# Refining a nanobody against a DUF1187 domain-containing protein

The nanobody studied here covers an exposed strand of a DUF1187 domain-containing protein, along with an adjoining loop and the edge of a helix. Every structure and binding outcome described is computed, not measured.

Target sequence: MGTMKMAKKYQITAEVKKGDQEWASVALNRDSPMTEESLAKSFATVKKGFGNSKIDVQVRNFECVKV

Starting nanobody: QVQLQESGGGLVQAGGSLRLSCAASERLSSLGAIGWFRQGPGKEREFAAAIELREDILYYADSVKGRFTISRDNDKNTVYLQMNSLKPDDTAVYYCAASRKSYSFFDTRPESMDYWGQGTQVTVSS

The predicted pose of the binder on its target:
């Protein structure tokens, strides 16, 4: 069994818009690549009172580059 | 209960730099997200920058993108905000805030945060 590699990184950058909030910039580094669709699915919901609601997340200017 | 202690604020000339620190009373691995909000004179508290701690997702308001950089030091339980190319409009009290929920990362509203520091003043002169 080889040793797991920990040094390889991908840099993901994008702009995201969550619901009615303004566009904001996102950056992350990962050991594996990531798709725009996967980034959009990463979201959080803040609950108040009755039930959960799904929040629309839009992504633009997505880049995933090996660093 | 997580206590957050900001430091590093002060007076700086426009174009200058400051680094803010936010020390947490427990390991960062117990938190989902931590970040910075700011409140300028006569303004409402607004989001500036945050880090989602499990996947290292960095999130910046448009007003600070390219000038501010958020980072962390797990050994010191501390998050940093490096502020470069400061402008008078950056004058504000800067608050560190944290949430235990990682899924709240994309919710940049102050109401989504569980813990708050007391704030540190940053004043940028012309």
């Amino acid at each position: 069994m080889g040793t797991m590699k920990m040094a390889k990184k991908y840099q993901i950058t994008a702009e995201v818009k969550k619901g009615d909030q303004e566009w904001a910039s996102v950056a992350l580094n990962r050991d594996s690549p990531m798709t725009e669709e996967s980034l959009a699915k990463s979201f959080a919901t803040v609950k108040k009172g009755f039930g959960n609601s799904k929040i629309d997340v839009q992504v633009r200017n997505f880049e995933c580059v090996k660093v | 209960q997580v206590q957050l202690q900001e430091s590093g604020g002060g007076l700086v000339q426009a174009g200058g730099s400051l680094r803010l620190s936010c020390a947490a009373s427990e390991r960062l691995s117990s938190l989902g997200a931590i970040g910075w909000f700011r409140q300028g004179p006569g303004k409402e508290r607004e989001f500036a920058a945050a880090i989602e701690l499990r996947e290292d997702i960095l999130y910046y308001a448009d007003s600070v993108k390219g000038r501010f950089t958020i980072s962390r030091d797990n050994d010191k339980n501390t998050v940093y905000l490096q502020m470069n190319s400061l402008k008078p409009d950056d004058t504000a009290v800067y608050y560190c805030a944290a949430s235990r929920k990682s899924y709240s990362f994309f919710d940049t509203r102050p109401e989504s945060m569980d813990y708050w520091g007391q704030g540190t003043q940053v004043t940028v002169s012309s």

Numbering is sequential along each chain, not by an antibody scheme. Initially, the binder's Leu58 (CDR2) and Tyr60 (framework) form backbone hydrogen bonds with the backbone of target Ala27 and Ser25. Binder Ile57 and Tyr59 rest on target Leu28 and Val26, while framework Lys65 forms a salt bridge with target Glu15. CDR3 reaches target Lys18 and Gln21.

All mutations are in the binder. Each variant is built on, and compared with, the running best, beginning with the starting nanobody.

## 1. Position 108

For threonine 108 to lysine, in CDR3, the model predicts impaired binding. Thr108 hydrogen-bonds to target Gln21, whereas the variant has no reliable pose. A long, charged side chain may suit this neutral partner poorly. Threonine stays.

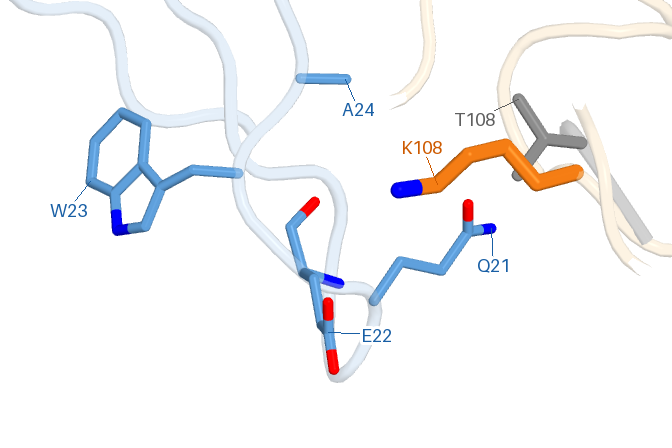
Threonine 108 to lysine, overlaid on the earlier pose near target Gln21 and Glu22, with the old side chain gray, the new orange and target residues blue. The close-ups each come from a single predicted structure, whose polar contacts are dashed; the text follows the consensus of the predictions, so the two can differ.

## 2. Positions 58 and 104

The predicted outcome of leucine 58 to tryptophan (CDR2) with serine 104 to leucine (CDR3) is no real change in binding. Leu58 pairs with and leans on target Ala27, while Ser104 has no stable partner. The variant's placement is too uncertain to show what the larger side chains do, and neither is kept.

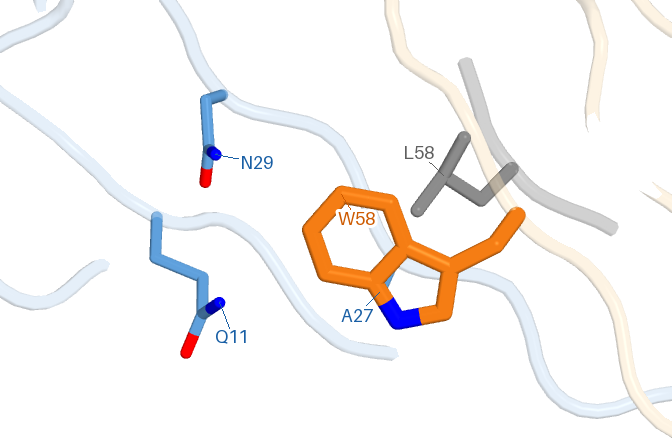
Leucine 58 to tryptophan beside target Ala27 and Asn29.

## 3. Position 106

With phenylalanine 106 to aspartate in CDR3, modelled binding appears diminished. Phe106 bonds to target Lys18 through its backbone, and the variant cannot be placed confidently. Although aspartate could in principle attract lysine, the ring may be needed to shape the loop. Phenylalanine remains.

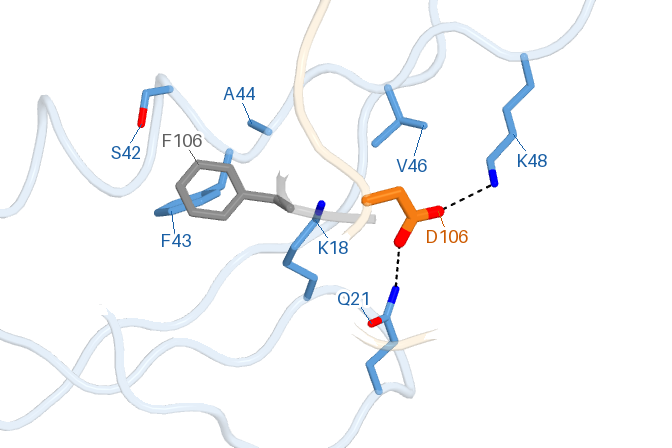
Phenylalanine 106 to aspartate near target Lys18 and Phe43.

## 4. Positions 56, 58 and 103

Next come aspartate 56 to leucine and leucine 58 to proline in CDR2, plus tyrosine 103 to arginine in CDR3; predicted binding drops. Originally, Asp56 grazes target Ala27 to Asn29, and Tyr103 grazes target Phe43. No dependable pose emerges. Proline lacks an amide hydrogen and could disrupt pairing with target Ala27, but its effect is not isolated. All three are discarded.

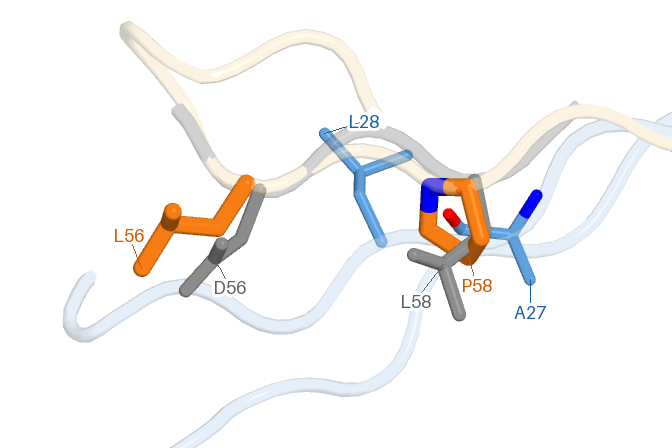
Leucine 58 to proline and aspartate 56 to leucine, overlaid on the earlier pose by target Ala27 and Leu28.

## 5. Positions 56 and 106

Against the running best, aspartate 56 to valine with phenylalanine 106 to tyrosine is computed to leave binding flat. Val56 remains peripheral, and Tyr106 preserves the backbone bond to target Lys18, suggesting that another aromatic ring is acceptable. The pose shifts, bringing binder Asp62 near the similarly charged target Glu15. The pair is not adopted.

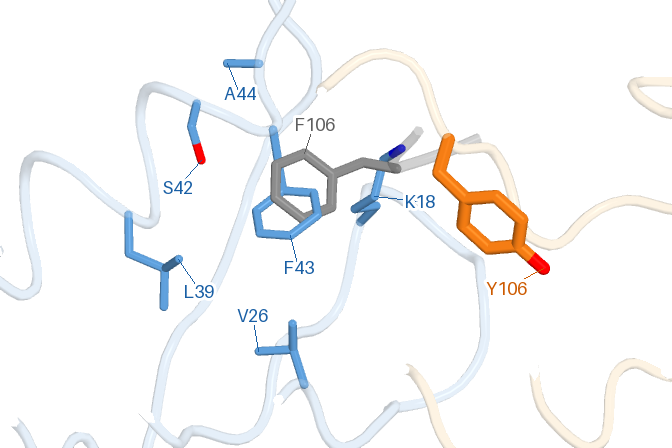
Phenylalanine 106 to tyrosine near target Lys18 and Phe43.

## 6. Positions 58, 106 and 108

For leucine 58 to isoleucine, phenylalanine 106 to valine and threonine 108 to serine, the model predicts impaired binding. The original residues bond to target Ala27, Lys18 and Gln21, respectively. With all three altered and no trustworthy pose, the cause is unresolved. The starting design stands.

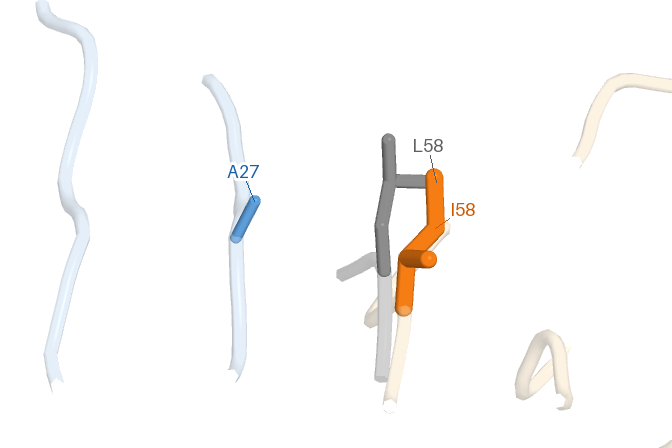
Leucine 58 to isoleucine beside target Ala27.

## 7. Position 59

The expected outcome of tyrosine 59 to proline, in CDR2, is a loss of binding. Tyr59 lies against target Val26, between the two binder residues that pair with the target strand. The variant has no well-defined pose, plausibly because proline both removes the ring and distorts that backbone. Tyrosine is retained.

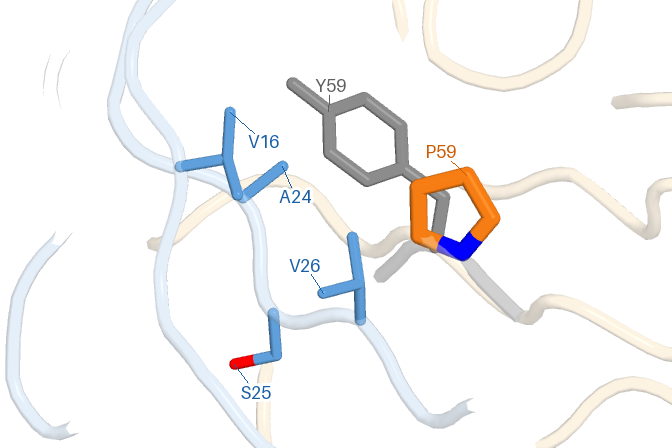
Tyrosine 59 to proline near target Ser25 and Val26.

## 8. Positions 103 and 111

With tyrosine 103 to arginine and glutamate 111 to arginine, both in CDR3, modelled binding appears enhanced. Position 103 trades a glancing contact with target Phe43 for one with Lys18, and position 111 has no lasting contact before or after. The pose shifts, and binder Asp107 and Arg109 settle against target Gln21, so the benefit may be indirect. This becomes the running best.

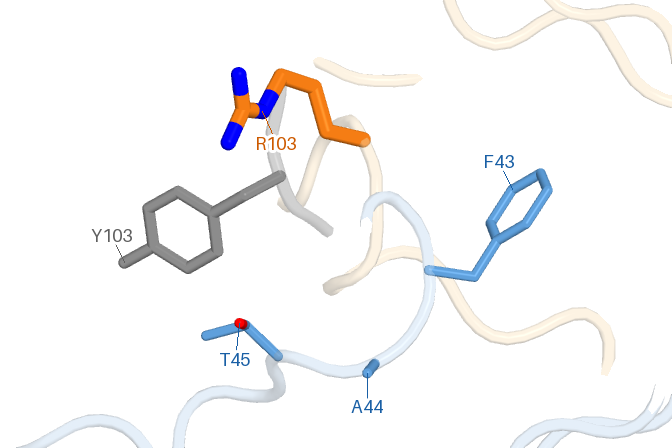
Tyrosine 103 to arginine near target Phe43 and Thr45.

## 9. Position 106

Phenylalanine 106 to valine is tried alone, and predicted binding drops. The backbone bond to target Lys18 disappears. Binder Ser104 also lets go of target Thr45, while binder Phe105 loses target Val46 and picks up Phe43. These knock-on changes support the inference that a ring at 106 organizes CDR3. Valine is rejected.

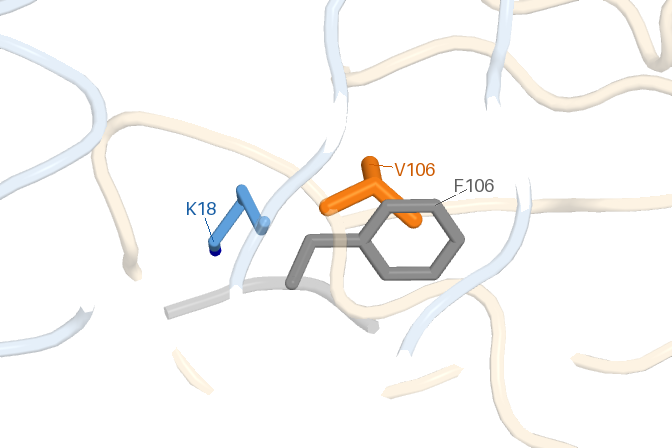
Phenylalanine 106 to valine beside target Lys18.

## 10. Position 108

Compared with the running best, threonine 108 to serine is computed to weaken binding. In the current pose Thr108 only brushes target Gln21, whereas serine hydrogen-bonds to it. However, binder Ser104 loses target Thr45, and binder Phe105 loses target Lys47. The local gain apparently fails to repay losses elsewhere, so threonine stays.

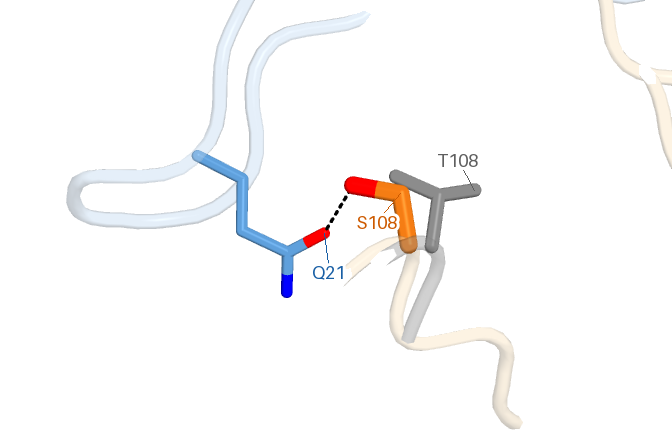
Threonine 108 to serine beside target Gln21.

## 11. Position 105

For phenylalanine 105 to arginine, in CDR3, the model predicts greatly improved binding. Phe105 lies across target Thr45, Val46, Lys47 and Asn52. Arg105 instead rests on the helical Ser42 and Phe43, and its backbone bonds to target Lys18.

Arginine's long chain and flat tip can lie against an aromatic ring, which may explain the fit. The gain comes even though binder Ser104 loosens from target Thr45 and binder Asp107 stops packing against target Gln21. This is the new running best.

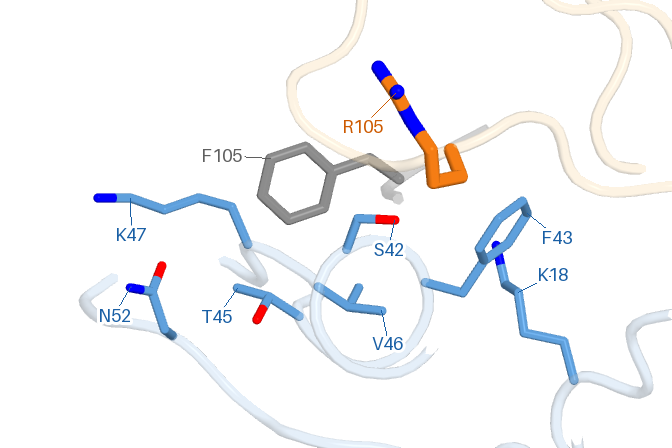
Phenylalanine 105 to arginine among target Lys18, Ser42, Phe43 and Thr45 to Lys47.

## 12. Positions 56 and 104

The predicted outcome of aspartate 56 to tyrosine with serine 104 to glycine is a loss of binding. Tyr56, like aspartate, only skims target Ala27 and Leu28. Gly104 gives up serine's light contact with target Thr45 to Lys47, and binder Arg105 leaves target Ser42. Glycine may loosen the loop, though either mutation could be responsible. Neither is kept.

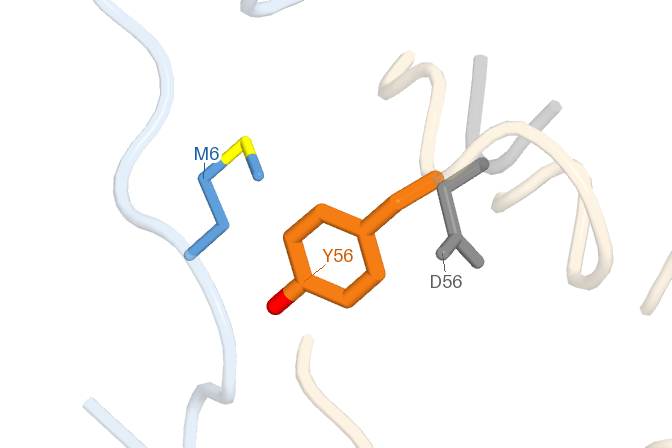
Aspartate 56 to tyrosine near target Met6.

## 13. Position 104

With serine 104 to threonine, modelled binding appears unaffected. The added methyl group accompanies firmer packing on target Thr45, Val46 and Lys47, but closer contact alone brings no evident advantage. Serine stays.

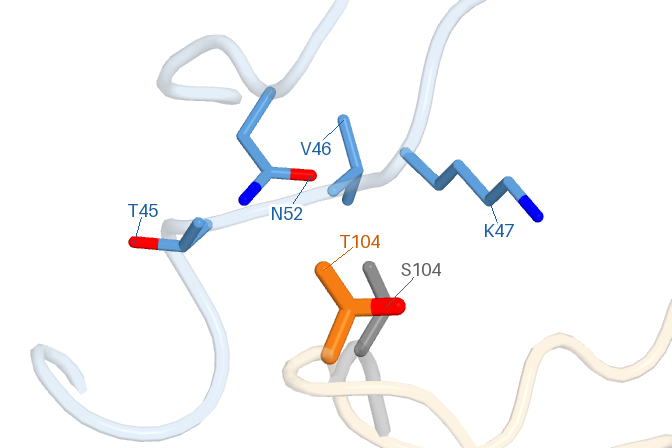
Serine 104 to threonine beside target Thr45, Val46 and Lys47.

## 14. Positions 104 and 107

Serine 104 to arginine is tried with aspartate 107 to lysine, also in CDR3; predicted binding drops sharply. Arg104 takes over target Lys18, Ser42 and Phe43, which binder Arg105 loses. Lys107 lies against target Gln21 without aspartate's hydrogen bond. Displacing Arg105 and adding positive charge near the target's lysines could both contribute. The pair is discarded.

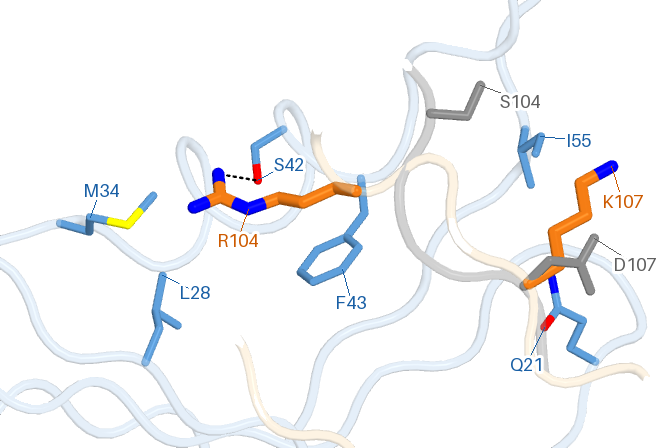
Serine 104 to arginine and aspartate 107 to lysine near target Gln21, Ser42 and Phe43, with the old binder overlaid on the new pose.

## 15. Position 58

Relative to the running best, leucine 58 to aspartate is computed to weaken binding greatly. The backbone pairing with target Ala27 survives and a salt bridge to target Lys5 forms, while binder Arg105 loses target Ser42. These contacts hardly explain so large a loss; stripping water from a charge beside alanine may be costly. Leucine remains.

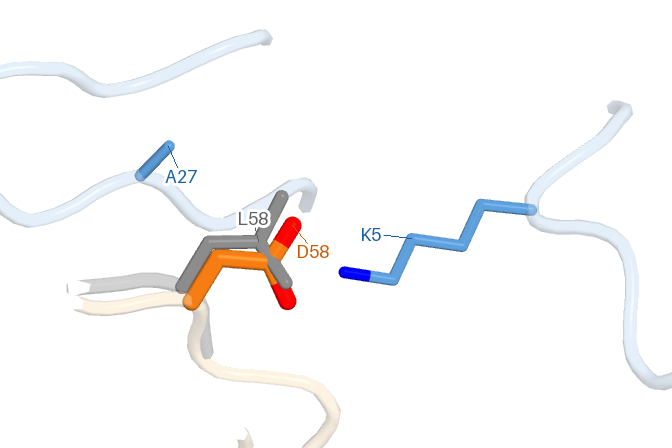
Leucine 58 to aspartate near target Lys5 and Ala27.

## 16. Position 104

For serine 104 to glutamine, the model predicts essentially unaltered binding. Serine brushes target Thr45 to Lys47, and the longer glutamine brushes only Val46. Neutral polar residues seem interchangeable here, and the running best is unchanged.

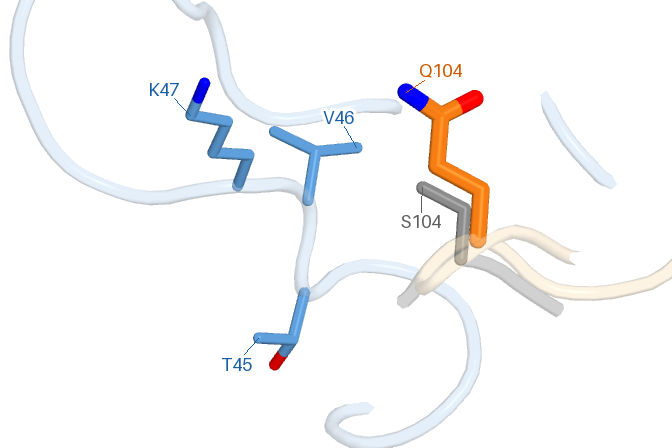
Serine 104 to glutamine near target Thr45, Val46 and Lys47.

## 17. Positions 58, 59 and 104

The expected outcome of leucine 58 to valine, tyrosine 59 to serine and serine 104 to tryptophan is a large loss of binding. Val58 still pairs with target Ala27 and packs against it, while Trp104 finds no consistent partner. Tyr59 by now spans target Val26 and Phe43, but serine reaches only Val26, and binder Phe106 moves onto Phe43. Losing that span is a plausible, unisolated cause. None is carried forward.

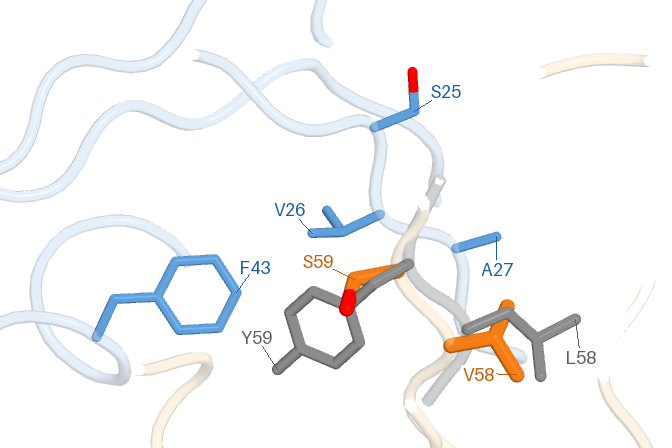
Leucine 58 to valine and tyrosine 59 to serine near target Val26, Ala27 and Phe43.

## 18. Positions 103, 104 and 108

With arginine 103 to glycine, serine 104 to aspartate and threonine 108 to isoleucine, modelled binding appears enhanced. Arg103 has come to lie against target Lys47, and glycine removes that like-charge pairing. Asp104 settles on target Val46 and Lys47, hydrogen-bonding to the latter's backbone. Ile108 keeps threonine's backbone bond to target Gln21 and replaces its other hydrogen bond with packing on Gln21 and Glu22.

Better charge matching and broader packing are both reasonable explanations, and they cannot be separated. All three enter the running best.

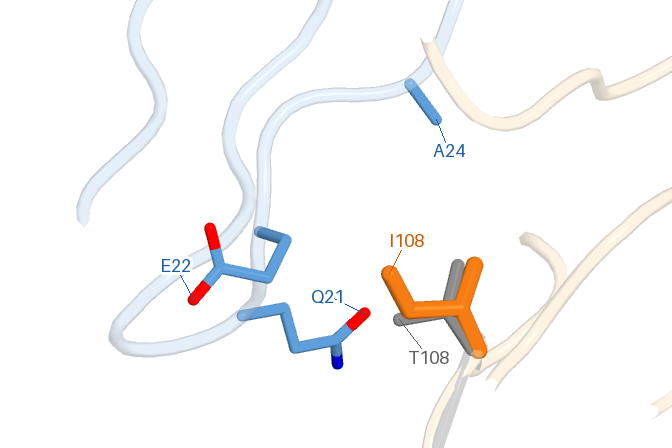
Threonine 108 to isoleucine near target Gln21, Glu22 and Ala24.

## 19. Positions 57, 59 and 108

Isoleucine 57 to threonine in CDR2 is tried with tyrosine 59 to leucine and isoleucine 108 to methionine; predicted binding holds steady. Thr57 still meets target Leu28, Leu59 spans target Val26 and Phe43, and Met108 keeps isoleucine's contacts while reaching target Ala24. Binder Arg105 gains a hydrogen bond to target Ser42, and binder Asp107 a salt bridge to target Lys18. These additions bring no clear benefit, so the mutations are not adopted.

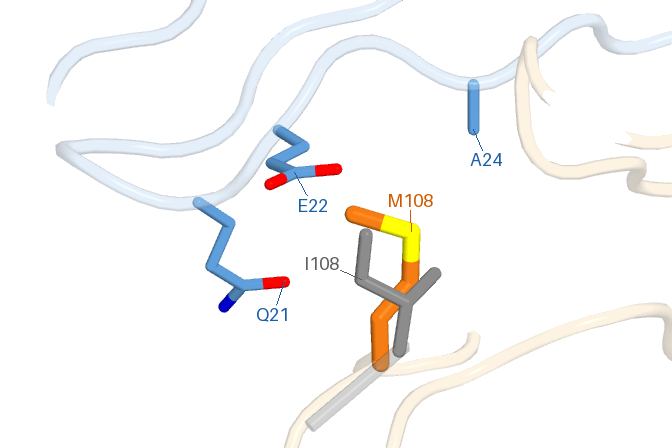
Isoleucine 108 to methionine near target Gln21, Glu22 and Ala24.

## The resulting design

Variant 18 is the overall best, with a confidently modelled interface and far better predicted binding than the start. It carries Gly103, Asp104, Arg105, Ile108 and Arg111.

Final sequence: QVQLQESGGGLVQAGGSLRLSCAASERLSSLGAIGWFRQGPGKEREFAAAIELREDILYYADSVKGRFTISRDNDKNTVYLQMNSLKPDDTAVYYCAASRKSGDRFDIRPRSMDYWGQGTQVTVSS

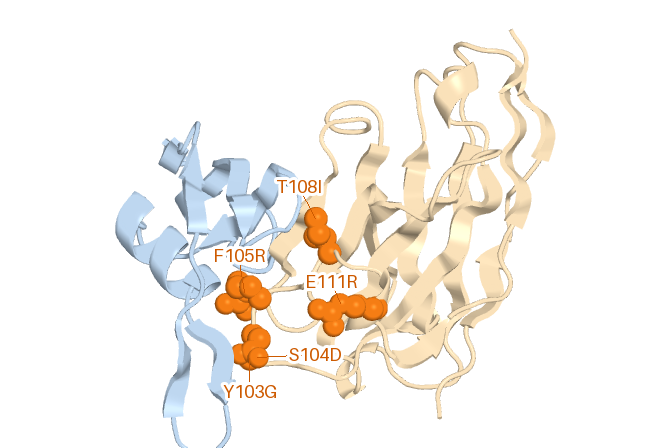
The final complex, with the target pale blue, the binder pale orange and side chains that differ from the start as orange spheres.

## What this target wants

The predictions favor intact backbone pairing from binder positions 58 and 60 to target Ala27 and Ser25, flanked by binder Ile57 on target Leu28 and the salt bridge from binder Lys65 to target Glu15. Leucine suits position 58, and 59 appears to need a hydrophobic side chain that spans target Val26 and Phe43.

In CDR3, the clearest preference is Arg105, which engages target Lys18 and Phe43. An aromatic residue at 106 seems useful, perhaps as loop support. Binder Asp107, Ile108 and Arg109 gather around target Gln21, while Gly103 and Asp104 face target Lys47, although Gly103, Asp104 and Ile108 are supported only as a group.

The predictions disfavor proline in the paired strand, aspartate at 58, aspartate or valine at 106, lysine or serine at 108, and basic residues at 104 and 107 together. A new hydrogen bond or salt bridge is worth judging by what happens to the rest of the interface.